# Side-chain substitutions in a minibinder against a DUF7768 domain-containing protein

The target was a DUF7768 domain-containing protein.

Target sequence: MHRNSEGYADPTAGAAMQRILYQQYIERQKKRNAYKNRRKIYVASRYAGDIEENVQAAIRYCRRVIEAGYMPIASHLLYPQMLNDSDVEEREIGLMFGLALLRMCDEVWVFGEISRGMAEEIKEAKERKKTLRYFREETT

Starting minibinder sequence: SDPIPKTFDEDVAAAERRMREALEDPDFGDPSPEGAAASRSTAEDLYFIAVRLAGTGKLTREQARELFRLLFEVVEIAEAAQ

Modelled complex:
């Protein structure tokens, strides 16, 4: 029989098991917190014009954000596919939604030539003192 | 209680309910450092829920419009508290 100095059952085995269970709990919390605390990057890229090409470019830019270890936020990949961009009121809702998303992001990454819509996003980012980073447009 | 599998429409309704509950909470948007941080965390959680729902491709136009209208209000209040 392996006893501690007081004759009880070996508490070292019980303590080791509790430490293992606690470490598993801590690791799950770290993974959960990593998702919640991932830095959020607003992806600013050309909105109007060749929509299909601009959507594909925005997907590539989002991949670059993911590869950097961050979470991309790209309103123009979501909103225009669900609402009618030709409707003035729906376009205004999309703009306001995009600016709302920008306000929750940690940084704004600007890709390619600056369009009128991107200029509005850059202006908002400056007013909110968001970090702005500028990248050249890349084609594959 | 543990979650029970839901239909898509129930998931949308639950997200909208959470947004309305946040908007009706008198403490949401509190400008103290703790209140502002809690409001931002709530707004971020609700944003990602909305993105997940939109990413399914199953939102009707009416669902999408209402969901994003509520999300916009949530974000505006959380940002104003900063």
């Amino acid at each position: 029989m392996h006893r501690n100095s007081e004759g009880y059952a070996d508490p070292t085995a019980g303590a080791a098991m509790q430490r293992i269970l606690y470490q598993q709990y801590i690791e799950r919390q770290k993974k959960r917190n990593a998702y919640k605390n991932r830095r959020k990057i607003y992806v600013a890229s050309r909105y109007a014009g060749d929509i299909e090409e601009n959507v594909q470019a925005a997907i590539r830019y989002c991949r670059r954000v993911i590869e950097a270890g961050y979470m991309p936020i790209a309103s123009h990949l979501l909103y225009p596919q669900m609402l009618n961009d030709s409707d003035v009121e729906e376009r205004e809702i999309g703009l306001m939604f995009g600016l709302a998303l920008l306000r929750m992001c940690d940084e704004v990454w600007v890709f390619g030539e600056i369009s009128r819509g991107m200029a509005e996003e850059i202006k908002e980012a400056k007013e909110r003192k968001k970090t702005l980073r500028y990248f050249r447009e890349e084609t594959t | 209680s543990d979650p029970i599998p839901k239909t898509f429409d129930e998931d949308v309704a639950a997200a909208e309910r959470r947004m309305r509950e946040a908007l009706e909470d008198p403490d949401f948007g509190d400008p103290s450092p703790e209140g502002a941080a809690a409001s931002r965390s709530t707004a971020e959680d609700l944003y990602f829920i909305a993105v997940r729902l939109a990413g399914t491709g199953k939102l009707t136009r009416e669902q999408a419009r209402e969901l994003f209208r509520l999300l916009f209000e949530v974000v505006e209040i959380a940002e104003a508290a900063q």

All structures here were computed, so every effect on binding is a prediction rather than a measurement.

## Helix 3 of the binder

The first design carried F72N, in helix 3 of the binder. The starting binder could not be placed reliably on the target, so no contacts could be assigned to F72. The substitution was predicted to be deleterious, and the start remained the baseline. Asparagine put a small polar amide where an aromatic ring had been, but this complex was also uncertain and offered no structural explanation.

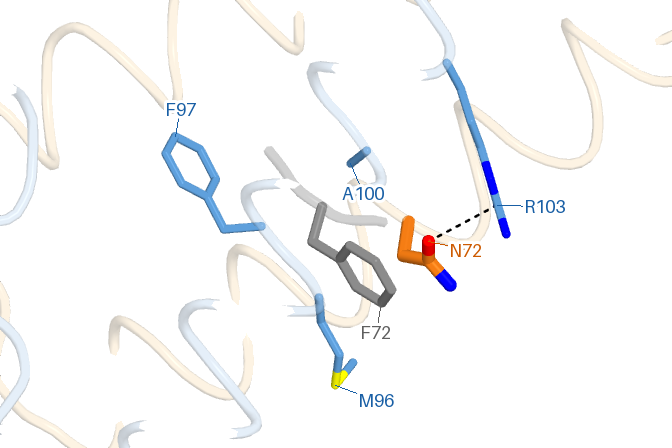
F72N is shown with target M96, F97, A100 and R103, with the old side chain in gray, the new one in orange and the target's residues in blue. Dashes in these pictures mark polar contacts in a single prediction; the discussion ignores those that don't recur across predictions.

Farther along the same helix, E79A replaced a glutamate whose partners were likewise unknown. The result was a large predicted gain, and this design became the baseline. The binder now adopted a well-defined position, with its A79 against A100 and R103 of a target helix. Glutamate had probably been too long for this close approach, and its charge costly to bury, whereas alanine's methyl group could let the helices meet.

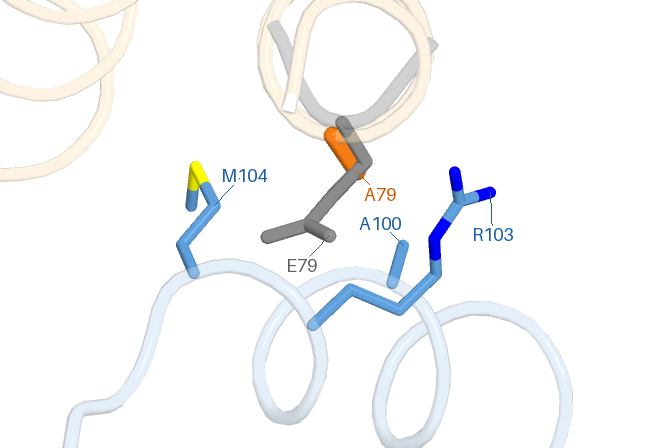
E79A is shown with target A100, R103 and M104, with the old binder superimposed on the new pose.

With alanine kept at position 79, V75A shortened a binder valine that had nestled among target F97, A100, L101 and M104. Predicted binding was much weaker, so the valine stayed. The variant no longer had a dependable placement on the target. Valine's branched side chain likely filled a hydrophobic hollow that alanine could not, a reminder that a small residue can suit one turn of a helix and leave a gap at the next.

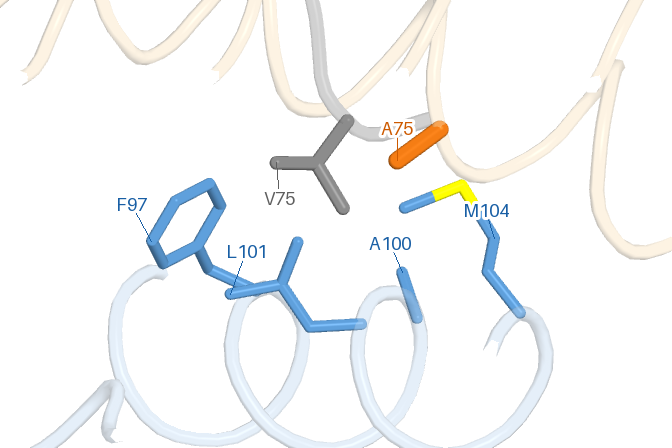
V75A is shown among target F97, A100, L101 and M104.

## Helix 2 and the target's strands

In binder helix 2, E44F exchanged a glutamate that had rested against target K40 and formed a salt bridge with it. This substitution was expected to enhance affinity greatly, and it joined E79A in the baseline. The phenylalanine still touched target K40 and also reached I73, M104 and C105, while binder A79 picked up a contact with target M104. Covering these largely nonpolar surfaces with a ring was probably worth more than the salt bridge, since water competes strongly for exposed charges.

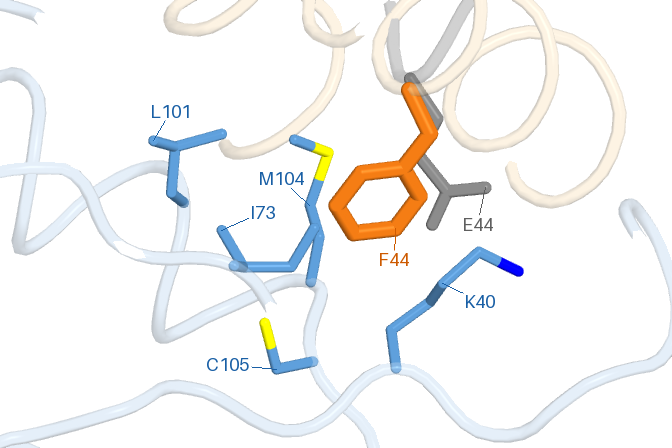
E44F is shown with target K40, I73, L101, M104 and C105.

## Around target F97

Back in helix 3, F72L altered a binder ring that, in the E44F/E79A baseline, lay across target I93, M96 and F97. The change was predicted to be neutral and was not kept. Leucine retained only the contact with target F97, suggesting that reaching I93 and M96 added little.

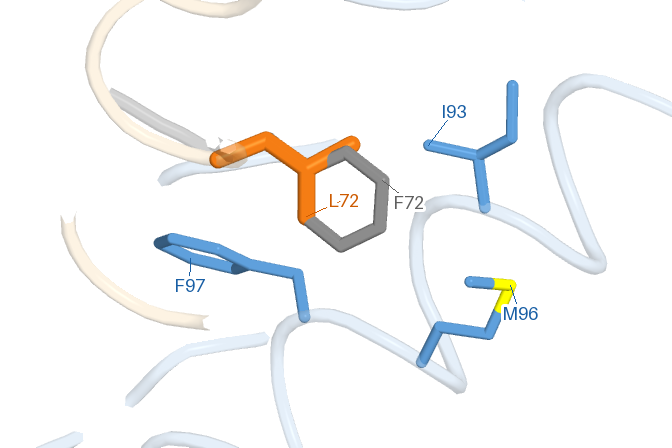
F72L is shown beside target I93, M96 and F97.

F72Y added a hydroxyl to that same ring, next to target I93, M96 and F97. Predicted binding hardly moved, and the baseline stood. Tyrosine preserved the phenylalanine's contacts, so the hydroxyl was apparently accommodated without contributing anything useful.

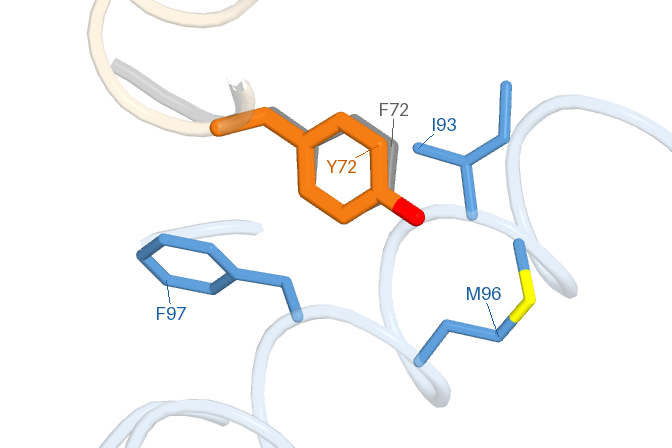
F72Y is shown with target I93, M96 and F97.

One turn earlier, F68M replaced a binder phenylalanine surrounded by target Y79, M82, L83, I93 and F97. It was expected neither to help nor to hurt, and F68 was retained. Methionine kept target M82, L83 and F97 but lost Y79 and I93, and a salt bridge appeared elsewhere between binder E76 and target R103. A flexible hydrophobic chain may have filled enough of the site, although its effect could not be separated from that of the new charge pair.

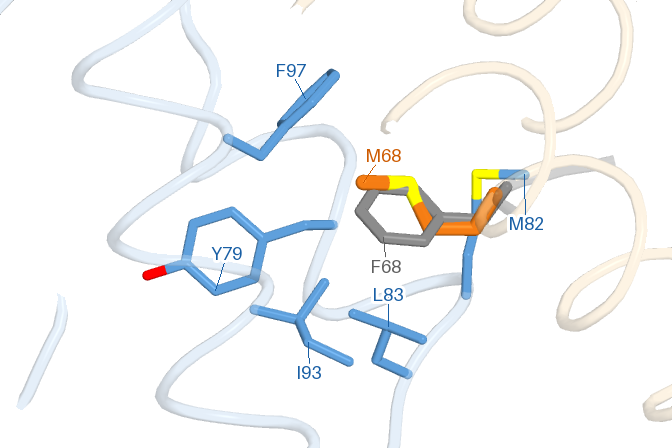
F68M is shown among target Y79, M82, L83, I93 and F97.

## Along helix 2 and the edges of the interface

A54Q lengthened a residue of binder helix 2 that had only grazed target L78 and Q81. There was no appreciable predicted gain or loss, so alanine remained. Glutamine made fuller contact with target L78, but a mobile, polar side chain probably gained little from leaning on a leucine.

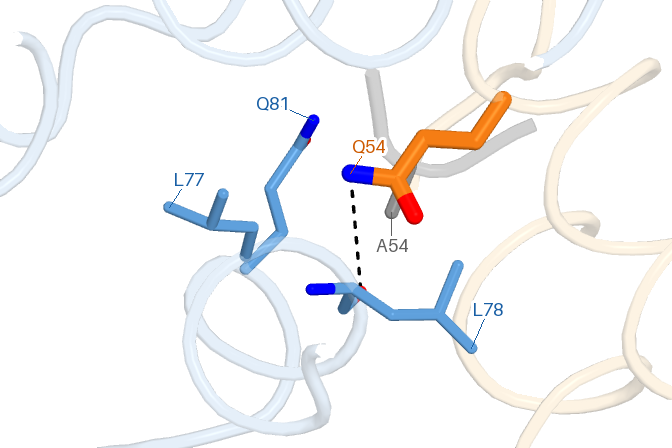
A54Q is shown near target L77, L78 and Q81.

At the binder's C-terminus, Q82I changed a loop residue that had lain against target M104. The effect was predicted to be neutral, leaving the baseline as it was. Isoleucine merely brushed target R103 and M104. Added hydrophobicity generally pays only when it is buried, and this chain end seemed to offer little opportunity for that.

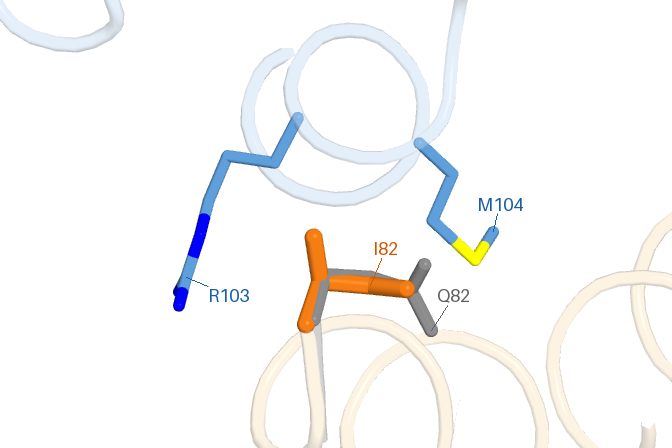
Q82I is shown with target R103 and M104.

F48L removed a ring in binder helix 2 that had covered the target's strand residues M71 and I73. Predicted affinity was about the same, and the substitution was set aside. Leucine touched target M71 alone. Losing target I73 may have mattered little because binder F44 and Y47 also lay against it in the baseline.

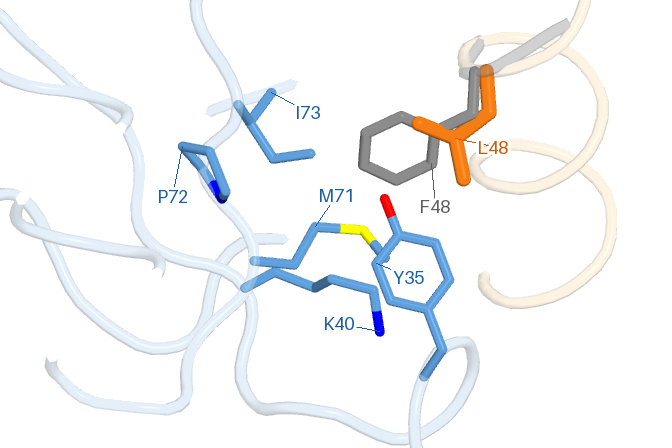
F48L is shown with target Y35, K40, M71, P72 and I73.

A turn along that helix, V51F enlarged a binder valine that had contacted target L78. This design was expected to bind much like the baseline and did not replace it. The ring extended to target L77 as well as L78. Why the broader contact brought no benefit was not evident from the model.

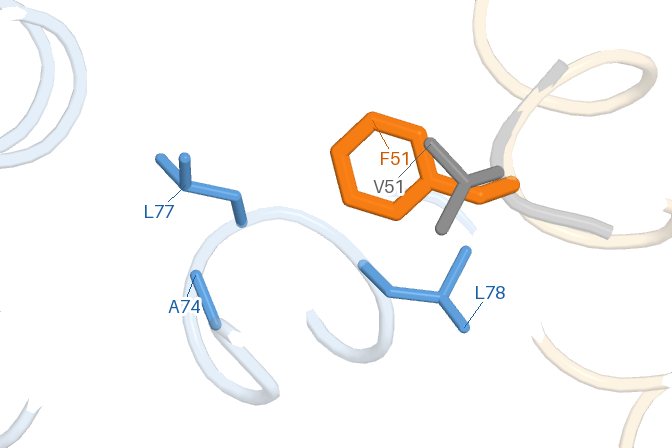
V51F is shown beside target A74, L77 and L78.

In binder helix 3, L67V trimmed a leucine that had leaned on target M82. Predicted binding was essentially unchanged, and leucine was kept. Valine still reached target M82, so the shorter hydrophobic side chain seemed sufficient for the job.

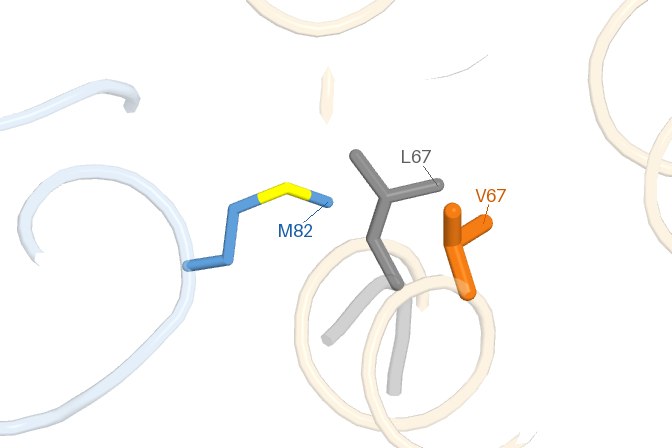
L67V is shown next to target M82.

R40K replaced an arginine in binder helix 2 that had formed a salt bridge with target D106, rested on target M104 and donated a hydrogen bond to that methionine's backbone. It had also sat near the like charge of the target's own K40. The substitution was predicted to be neutral and was not carried forward. Lysine kept only the packing against target M104, while binder E76 gained a salt bridge to target R103. The lost polar interactions may have been offset by that new pair and by reduced repulsion.

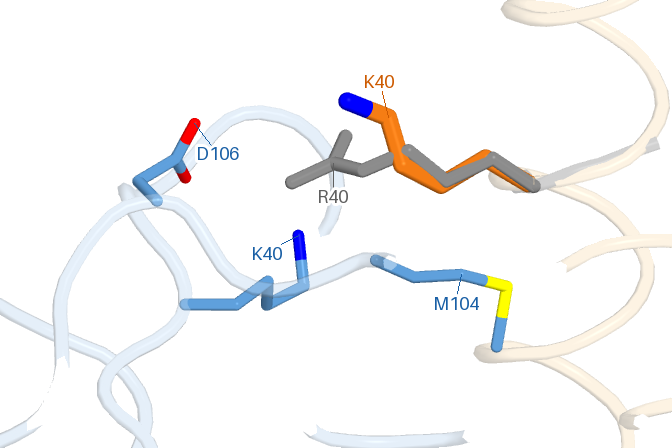
Binder substitution R40K is shown with target K40, M104 and D106.

A50S placed a hydroxyl on an alanine of binder helix 2 that had been just within reach of target L78. Modelled binding was neither clearly stronger nor clearly weaker, and the baseline held. Serine made the same glancing contact, consistent with a position that contributed little to the interface.

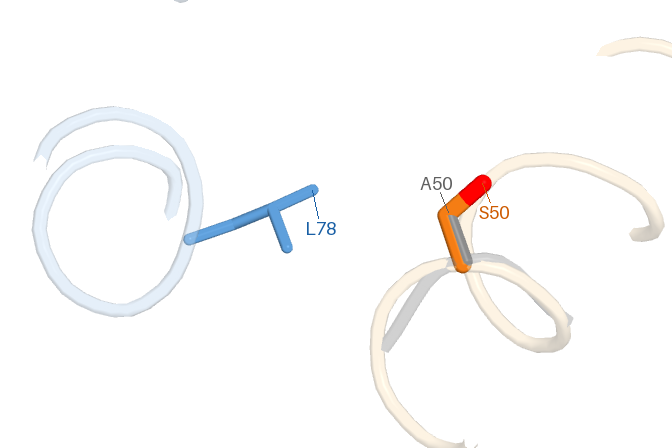
A50S is shown near target L78, with the old binder superimposed on the new pose.

## Opposite target F97, M71 and A100

F72D introduced a negative charge where the binder's ring had met target I93, M96 and F97. The predicted effect was neutral, and phenylalanine stayed. Aspartate touched only target F97, as leucine had, which suggested that this baseline did not depend on the ring. The earlier predicted loss with the similarly sized asparagine had come before E44F/E79A was present. That background may have been less forgiving, but without a reliable structure the difference remained unexplained.

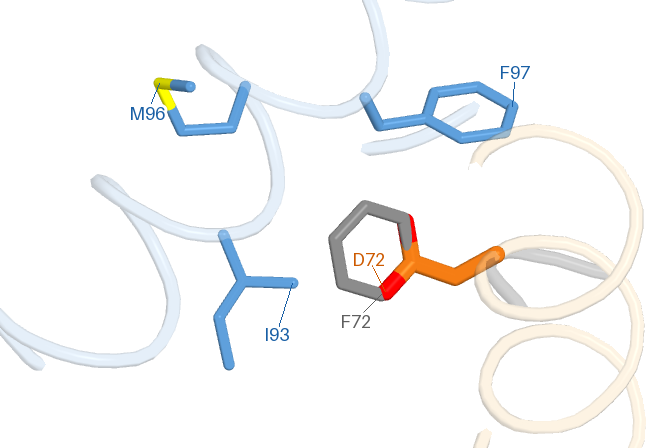
F72D is shown with target I93, M96 and F97.

In helix 2, F48M put a flexible chain in place of the binder ring that had contacted target M71 and I73. No real change in affinity was expected, and the baseline was retained. Like leucine, methionine held on to target M71 and gave up I73, again implying that the latter contact was dispensable.

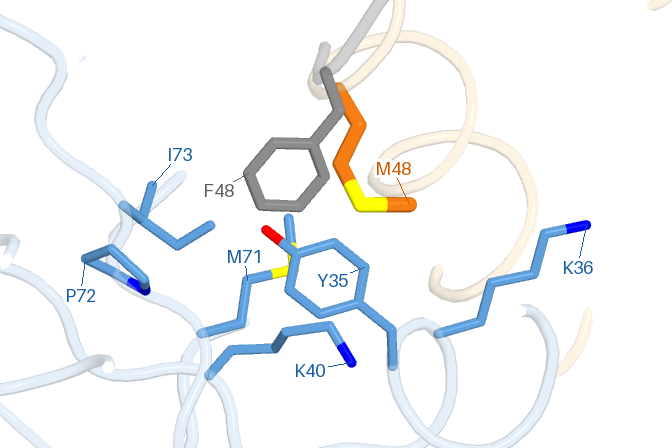
F48M is shown with target Y35, K36, K40, M71, P72 and I73.

F48H swapped the same phenylalanine, beside target M71 and I73, for a smaller and more polar ring. Predicted binding stayed level, so histidine was not adopted. It too touched only target M71. Taken together, the variants at binder position 48 suggested that quite different side chains could supply this contact.

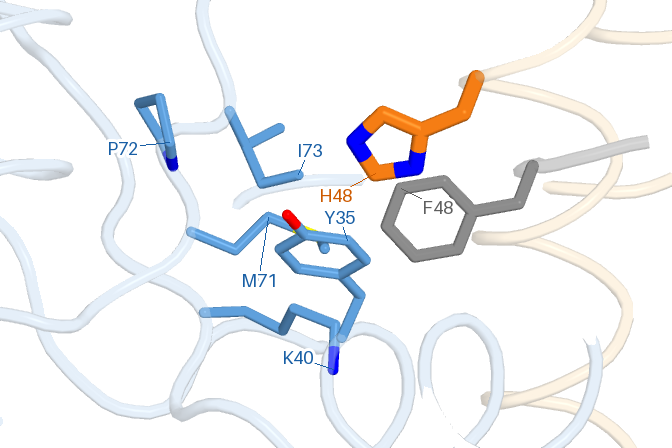
F48H is shown with target Y35, K40, M71, P72 and I73.

A79S added a hydroxyl to the alanine of binder helix 3 that had fitted against target A100, R103 and M104. The substitution was predicted to be neutral, and alanine remained. Serine contacted only target A100. Because alanine and serine performed alike, whereas glutamate had fared far worse in the starting design, a small uncharged side chain probably mattered more here than any particular contact.

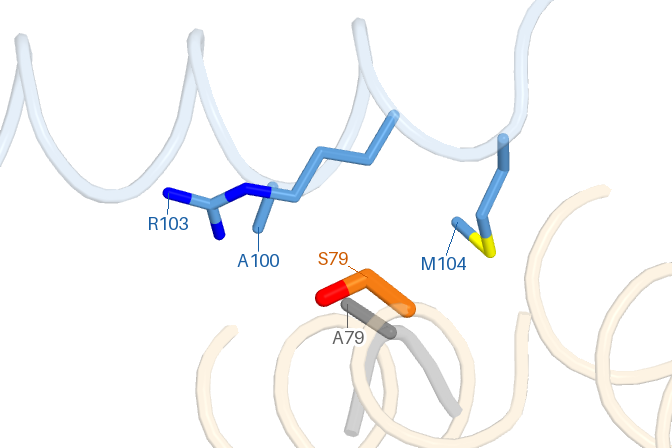
A79S is shown with target A100, R103 and M104.

## The whole interface

The best design overall was E44F/E79A, which had a confidently modelled interface and far stronger predicted binding than the start.

Its sequence: SDPIPKTFDEDVAAAERRMREALEDPDFGDPSPEGAAASRSTAFDLYFIAVRLAGTGKLTREQARELFRLLFEVVEIAAAAQ

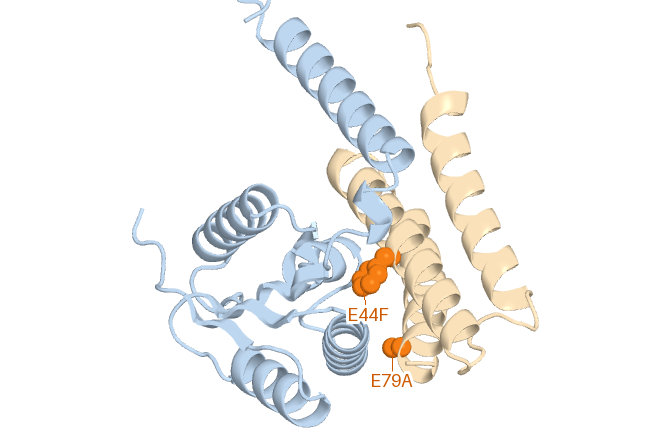
The whole final complex is shown with the target in pale blue, the binder in pale orange and the side chains that differ from the start as orange spheres.

The predictions favored a binder that laid two helices over a mostly hydrophobic target surface, including I73, L78, M82, F97, A100, L101 and M104. The clearest preferences were at binder positions 44, 75 and 79. Position 44 favored a large nonpolar ring reaching target I73, M104 and C105, even at the cost of a salt bridge. Position 75 favored valine's hydrophobic bulk against target F97, A100 and L101. Position 79 favored a small residue, alanine or serine, opposite target A100.

Around these, binder Y47 lay against target I73, L78, F97 and L101 and hydrogen-bonded to the backbone of target A74. Binder A64 met target M82, binder L71 met target F97, and binder D45 formed a salt bridge with target K36. None of these binder residues was varied, so their importance went untested. Binder positions 40, 67 and 68 accepted chemically similar replacements, while 48 and 72 tolerated even polar ones, tried singly, once E44F/E79A was in place. Extra bulk at 51 or 54, a hydroxyl at 50 and greater hydrophobicity at 82 brought no predicted gain.

For a binder to this surface, the predictions favored keeping F44, V75 and a small residue at 79. They argued against glutamate at 44 or 79, alanine at 75 and, at least in the starting background, asparagine at 72.